# Antibody Fv mutations at the interface with H/ACA ribonucleoprotein complex subunit 2

Target, eukaryotic H/ACA ribonucleoprotein complex subunit 2: MRYSNDTDCNSKIFPLAEKELQNKLIEFVQQAQQNGFVKKGANEATKALNRGKADIVIIAADTKPIEIVLHLPILCEDKNVPYVFVGSKAALGRACGVSRDVIAVAIINDKGKSAPSVETMKDEIEKLLF

Starting Fv, heavy (HC) and light (LC) chains, each numbered sequentially: VH: QVQLQQSGADLVRPGASVKLSCTASGFTLTRNYIHWVKQRPEQGLEWIGRINAGNGKTKYAPKFQDKATLTADTSSNTAYLQLSSLTSEDTAVYYCGRNRQVASWGQGTTLTVSS VL: DIVMTQSQKLMSTSVGDRVSITCKASQIVGSYLAWYQQKPGQSPKPLIYLASNRNTGVPDRFTGSGSGTDFTLTINNVQSDDLADYFCLQADSNPYTFGAGTKLELK

Computed backbone of the complex, before any changes:
Amino acid sequence: MRYSNDTDCNSKIFPLAEKELQNKLIEFVQQAQQNGFVKKGANEATKALNRGKADIVIIAADTKPIEIVLHLPILCEDKNVPYVFVGSKAALGRACGVSRDVIAVAIINDKGKSAPSVETMKDEIEKLLF
Amino acid sequence: QVQLQQSGADLVRPGASVKLSCTASGFTLTRNYIHWVKQRPEQGLEWIGRINAGNGKTKYAPKFQDKATLTADTSSNTAYLQLSSLTSEDTAVYYCGRNRQVASWGQGTTLTVSS
Amino acid sequence: DIVMTQSQKLMSTSVGDRVSITCKASQIVGSYLAWYQQKPGQSPKPLIYLASNRNTGVPDRFTGSGSGTDFTLTINNVQSDDLADYFCLQADSNPYTFGAGTKLELK
């Protein structure tokens, strides 16, 4: 008998941040937003990735349908940009300072400057890939 | 199919160097972190390090920093582990692996260092 | 280096049983804990990442739990195919370190 890789939705959500890391990521997004380093939304994240401006991409795992964000992991891998799923689009929205859900964000670099603590957060996300 | 194919078993003399290979098929190496692990029966599994094959950046366990060199060749879709100044302690099975949604590990390379 | 202790080297079980394999870290590793399965002559296979998340293709009878220093891999409804060595790994601090393993065998 072998493991079955059935086509359930959980196999599409990888890597998923655990509760402690999700809290760190939400705080990081809030801080990056306050300093002007966040692009909100799947389309804006896509543009940032294509322009080489994205340092990190964070994606909401409760996006319905999930397929509308599944191009982001592929694009992040092509651009060699760290990415991670968090559980709640509502929490991402609040972290960005908006009252709506946000299904994805990109943490950007701007004019040679990076968001505070971005290198520490890249290291945290790398641990998920092992 | 997604695979990592490792080079065959090798028998080498103490003091030599060896370069073990790990070739990807079914995916592009540059989109991946490639990890290397050493396994010995009595010492178990040891993480050697990893390479970001897209930019060549490496991270090593301190124990292996002067022993191992990780490289990647994007044109051949192959990652390499070079081990230098071989001793009997380097006799082991060496694995390469990636962790994506479909995790893939190579079949392992047995290295024997013997006089 | 963080020492990962799997206190039981060998566990005997029967098909259909529930087993729990433990792993204890010598210092806090948060949730940066993975579980690997290895069968004789095969490479390690990832089972669990971040203490509790199943890797792709891992049946839901495998459950990871714990945080901080104390972690458990639980296998419900053990199948004959689950007979293997199981290793924990911490990825909080360099060097990443494995436990010595727990072998699961049939009675």

All structures and changes in binding described here were predicted, not measured.

## The LC loops and HC position 101

The first candidate carried HC Gln101Gly and LC Asn53Tyr, and its predicted binding was weaker than that of the starting design. Gln101 in CDR-H3 had lain against target Phe14, and Asn53 in CDR-L2 had hydrogen-bonded to the target Leu16 backbone. Losing either side chain could have mattered, but the complex could not be modelled reliably.

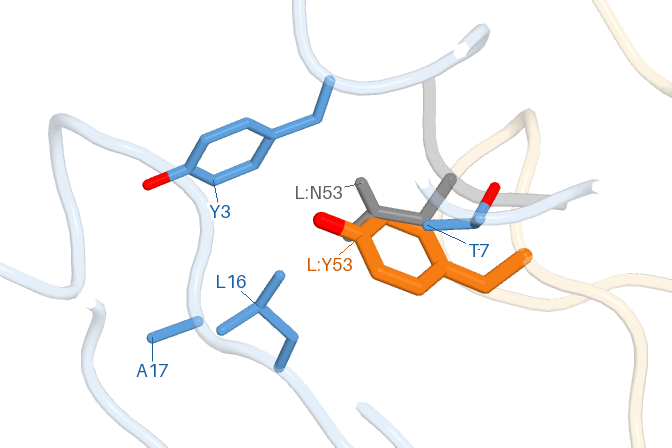
LC Asn53Tyr near target Leu16 and Ala17, with the old side chain gray, the new one orange and target residues blue. Each close-up shows one of several predicted models, with close polar atoms joined by dashes; only those that persist from model to model count as bonds in the text.

After LC Tyr32Arg and Leu50Gln, the binder was predicted to bind more tightly, and this candidate became the incumbent. In CDR-L1, Arg32 traded the tyrosine's hydrogen bond to target Glu124 for a salt bridge with target Glu18. In CDR-L2, Gln50 left target Ala17 and Glu18, stayed against Leu128 and made a backbone-to-backbone hydrogen bond with Phe130. The pose shifted, and neither mutation could be credited alone.

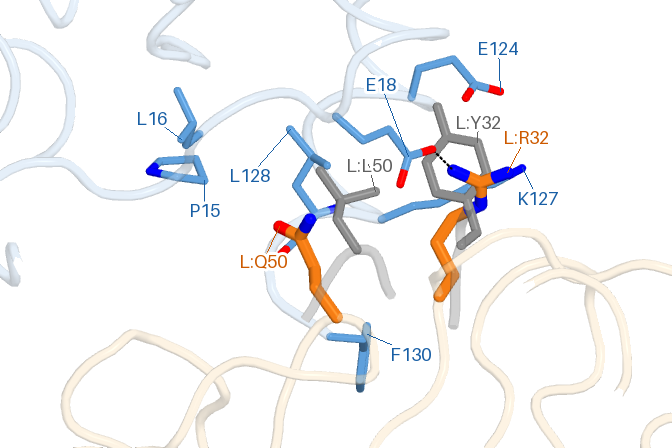
LC Leu50Gln and Tyr32Arg with target Glu18, Glu124, Leu128 and Phe130.

With LC Arg32Tyr and Tyr49Gly, the computed interaction was essentially unaffected, so the incumbent stayed. Tyr32 gave up the salt bridge and regained its bond to target Glu124, while glycine at framework position 49 lost the ring's contact with target Phe14 and only grazed Phe130. The pose moved again, and gains and losses may have cancelled.

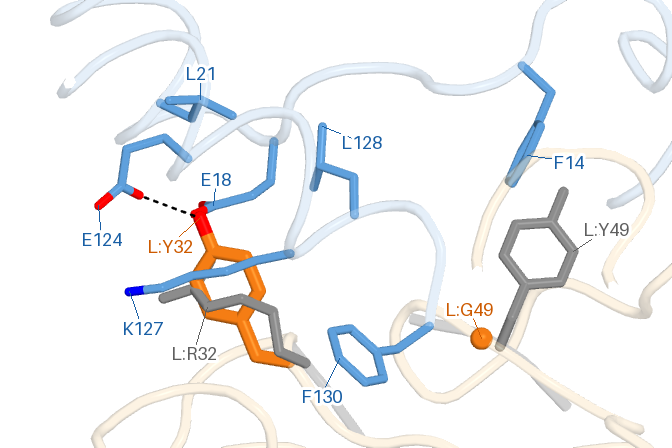
LC Arg32Tyr and Tyr49Gly with target Phe14, Glu18, Glu124 and Phe130.

## Around target Asp78 and Asn80

For HC Arg31Lys, HC Gly54Lys and LC Ser31Leu, predicted binding fell below that of the incumbent. Lys31 in CDR-H1 preserved the salt bridge to target Asp78, Lys54 in CDR-H2 reached the target Lys79 backbone, and LC Leu31 sat closer against target Glu18. These additions did not explain the decline, although the pose shifted and HC Tyr33 lost target Leu129.

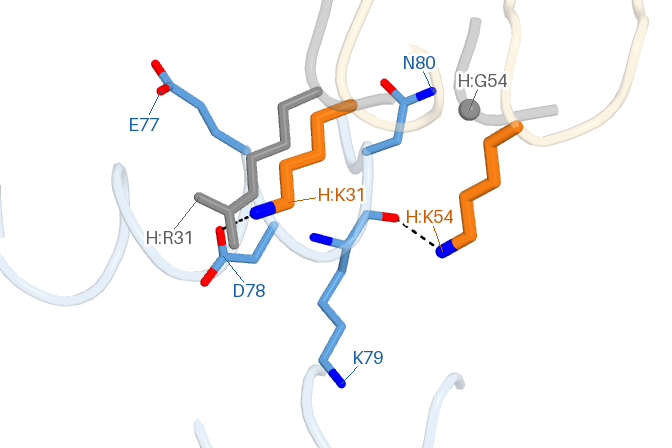
HC Arg31Lys and Gly54Lys beside target Glu77, Asp78, Lys79 and Asn80.

## The target's C-terminal end and CDR-H3

After LC Gln50Lys and Ala91Glu, the binder was expected to bind far more loosely. Both original residues had touched target Phe130, and Gln50 also touched Leu128. Charges beside these hydrophobic side chains were plausibly costly, but no dependable structure was available to check this.

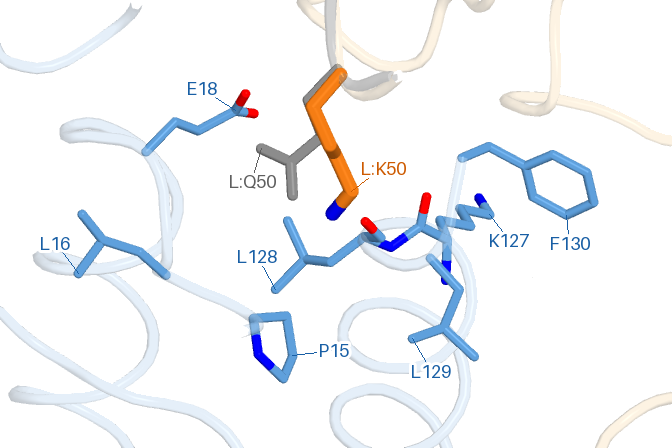
LC Gln50Lys, laid onto the incumbent's pose, near target Leu128 and Phe130.

Under HC His35Ile, HC Gln101Asn and LC Arg32Tyr, the modelled interaction was favoured, and all three were carried forward. Ile35 in CDR-H1 replaced a polar ring with a hydrocarbon against target Phe130, plausibly a better match. Asn101 kept contact with target Phe14 but not Ser11. Tyr32 exchanged the salt bridge for hydrogen bonds to the side chain and backbone of target Glu124. In the shifted pose, HC Arg50 reached target Phe130 and HC Asn99 bonded to the Leu129 backbone. The individual contributions were not separable.

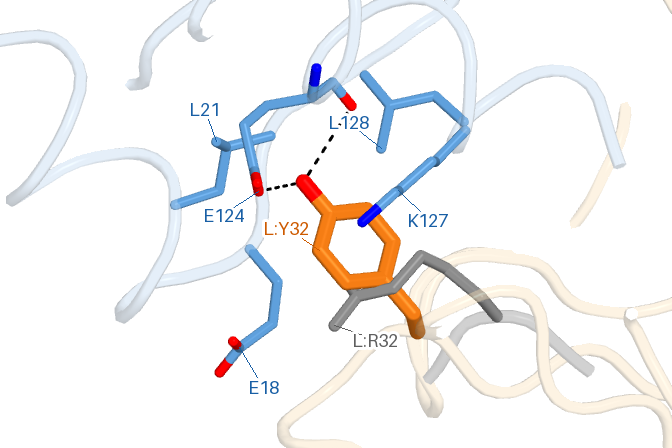
LC Arg32Tyr with target Glu18, Glu124 and Lys127.

The candidate with HC Arg100Thr and Ala103Pro had stronger predicted binding and became the incumbent. Arg100 had rested against target Glu77, whereas Thr100 only brushed Phe14, and position 103 had no stable contact before or after. The contacts did not explain the gain; proline may have stiffened CDR-H3 in a useful shape.

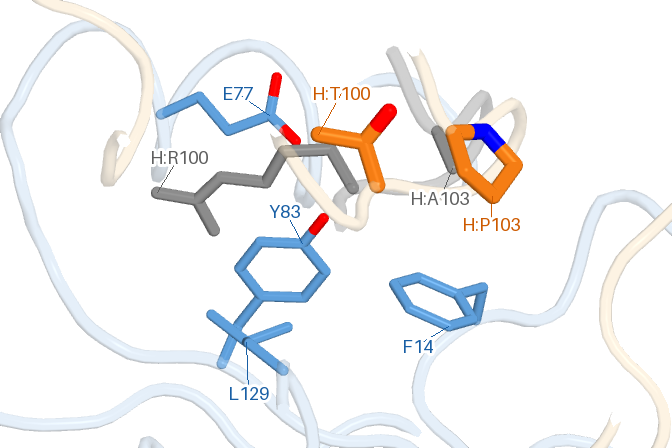
HC Arg100Thr and Ala103Pro with target Phe14, Glu77 and Leu129.

After HC Asn99Gln and Asn101Pro, predicted binding was much looser. The longer Gln99 still touched target Leu129 but no longer bonded to its backbone. Pro101 lost both the contact with target Phe14 and the Ser11 backbone hydrogen bond that Asn101 made in the incumbent. Proline cannot donate a hydrogen bond and may also have distorted the loop.

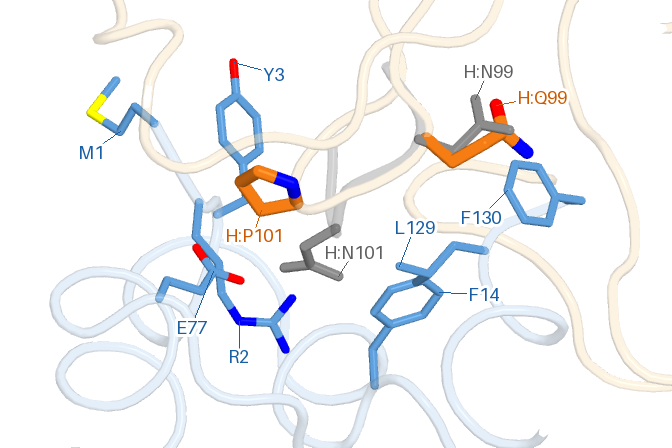
HC Asn99Gln and Asn101Pro with target Phe14, Glu77 and Leu129.

With HC Thr100Leu and LC Gln50Leu, the computed interaction was strongly disfavoured. Leu100 gained contact with target Glu77 and Leu129. Leu50 still touched target Glu18 and Leu128, but lost Leu21 and the glutamine's hydrogen bond to the Glu18 backbone. The result was consistent with a preference for glutamine there, though bulk at HC position 100 could also have been responsible.

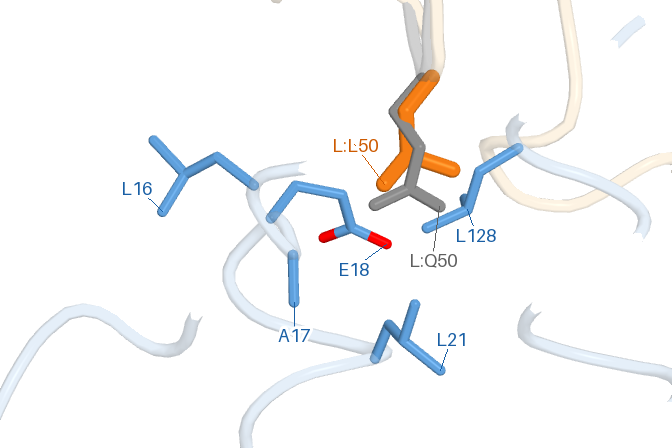
LC Gln50Leu with target Ala17, Glu18, Leu21 and Leu128.

## Around target Glu126 to Phe130

For HC Ile35Leu and LC Asp92Asn, predicted binding was on par with that of the incumbent, which was retained. Leucine met target Phe130 as isoleucine had. Position 92 in CDR-L3 bonded to target Lys127 through its own backbone, which probably made its charge dispensable.

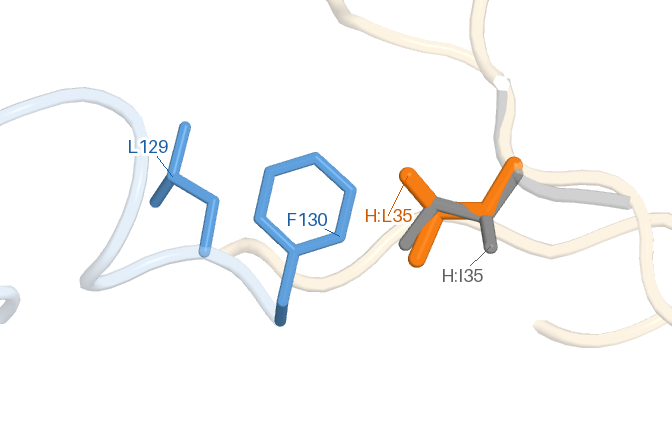
HC Ile35Leu beside target Leu129 and Phe130.

After HC Arg50Ser and Asn99Thr, the binder was expected to bind more loosely. Thr99 preserved the hydrogen bond to the target Leu129 backbone. Ser50 in CDR-H2, however, lost the salt bridge to target Glu126 and most of the contact with Phe130, making it the likelier cause. LC Tyr36 also lost contact with target Phe130, while LC Ala91 gained it.

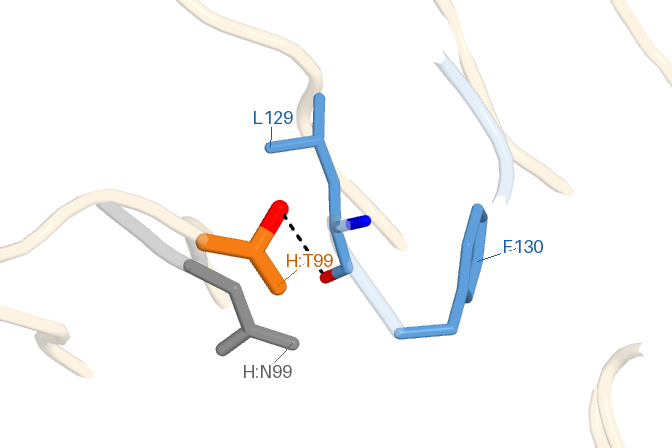
HC Asn99Thr beside target Leu129 and Phe130.

## The target's Ser11 to Leu16 loop and the aromatic contacts

Under HC Thr100Ser and Asn101Ile, the modelled interaction was about the same, and the incumbent stood. Ser100, like threonine, hardly reached target Phe14. Ile101 gave up the hydrogen bond to target Ser11 but lay along Ser11, Lys12 and Phe14, so broader packing may have compensated.

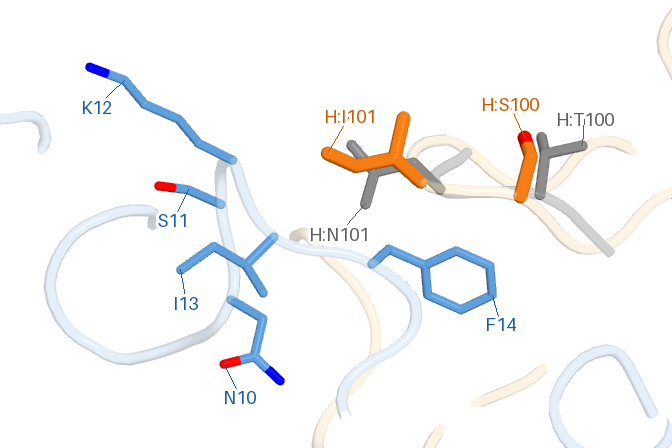
HC Thr100Ser and Asn101Ile with target Ser11, Lys12 and Phe14.

The candidate with HC Tyr33Arg, HC Thr100Ile and LC Ser52Asp had far weaker predicted binding than the incumbent. Tyr33 in CDR-H1 had lain against target Glu126, Thr100 had been marginal, and Ser52 had made no lasting contact. Arginine might have crowded the positive charges of HC Arg50 and Lys59, already paired with Glu126, but the pose was too uncertain to assign a cause.

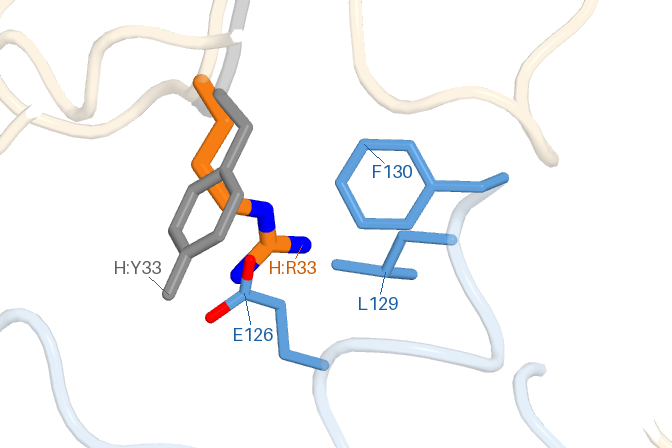
HC Tyr33Arg, laid onto the incumbent's pose, near target Glu126, Leu129 and Phe130.

After HC Asn101Gly, LC Tyr32Ser and LC Tyr96Trp, the binder was predicted to bind much more loosely. Gly101 lost target Ser11 and Phe14, and Ser32 was too short to keep the hydrogen bonds to target Glu124. Trp96 in CDR-L3 still met target Phe130, but the pose shifted and HC Trp47 and LC Tyr36 lost that residue. Both the shortened side chains and the larger ring may have contributed.

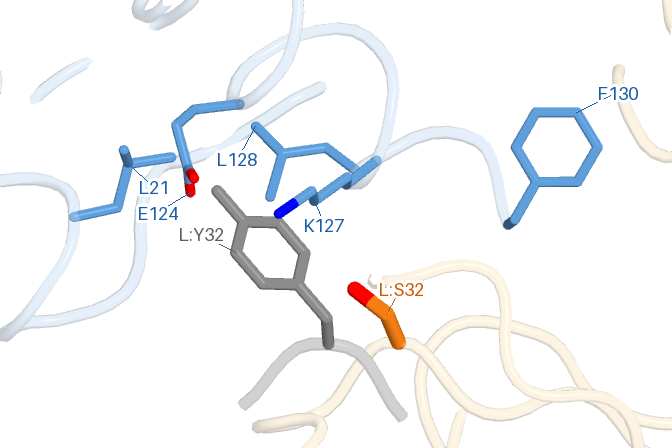
LC Tyr32Ser with target Glu124, Lys127 and Leu128.

With HC Asn55Thr, HC Asn101His and LC Tyr49Trp, the computed interaction was heavily disfavoured. Thr55 in CDR-H2 made closer contact with target Asn80. His101 and Trp49 still touched target Phe14, but lost hydrogen bonds to the target backbone at Ser11 and Leu16 respectively, and LC Asn53 lost its bond to Leu16 too. The larger rings may have disturbed the fit against this loop.

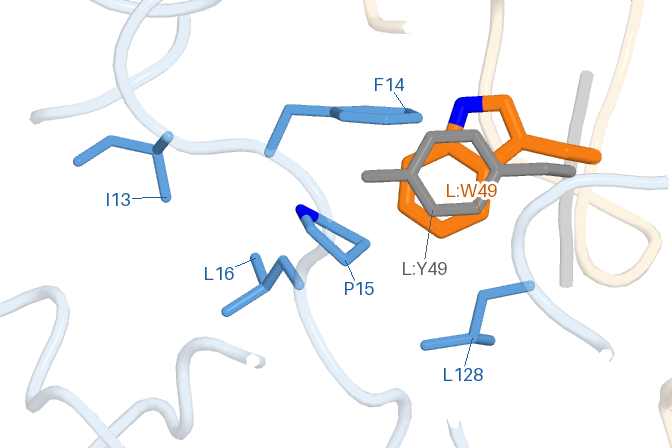
LC Tyr49Trp beside target Phe14, Pro15 and Leu16.

## What the predictions favour

The best design carried HC His35Ile, Arg100Thr, Gln101Asn and Ala103Pro and LC Leu50Gln, with LC position 32 back at tyrosine. Its predicted binding was far stronger than that of the starting design, and its interface was modelled with confidence.

Its sequence: VH: QVQLQQSGADLVRPGASVKLSCTASGFTLTRNYIIWVKQRPEQGLEWIGRINAGNGKTKYAPKFQDKATLTADTSSNTAYLQLSSLTSEDTAVYYCGRNTNVPSWGQGTTLTVSS VL: DIVMTQSQKLMSTSVGDRVSITCKASQIVGSYLAWYQQKPGQSPKPLIYQASNRNTGVPDRFTGSGSGTDFTLTINNVQSDDLADYFCLQADSNPYTFGAGTKLELK

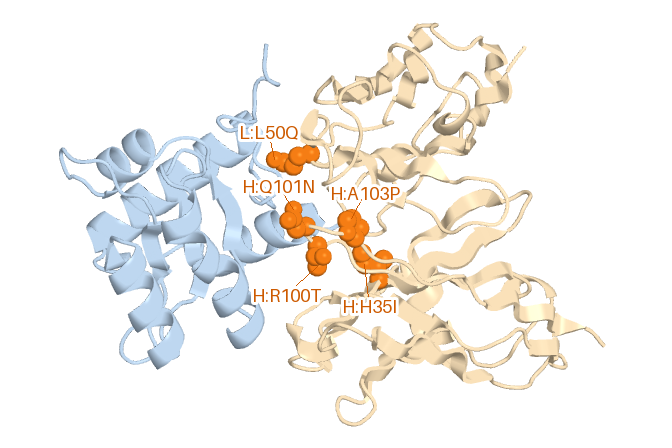
The final complex, with the target pale blue, the binder pale orange and side chains that differ from the start as orange spheres.

Because mutations were always combined, preferences at single positions remained inferences. The predictions favoured a largely hydrophobic pocket for target Phe130, formed by isoleucine or leucine at HC position 35 with HC Trp47 and LC Tyr36, Leu89 and Tyr96. They also favoured keeping positive side chains opposite the acidic residues: HC Arg50 and Lys59 at target Glu126, and HC Arg31 at Asp78.

Exposed target backbone suited polar partners, namely HC Asn99 at Leu129, LC Gln50 at Glu18, and LC Tyr49 and Asn53 at Leu16. LC position 32 needed a long reach, best supplied by tyrosine at target Glu124. In CDR-H3, the favoured pattern was threonine or serine at 100, asparagine or isoleucine at 101 against target Phe14, and proline at 103.

The substitutions to avoid, each seen only in candidates with weaker predicted binding, were new charges at LC 50 and 91 or HC 33, and serine at HC 50 or LC 32. The same held for leucine or isoleucine at HC 100, for glycine, proline or histidine at HC 101, and for tryptophan at LC 49 or 96.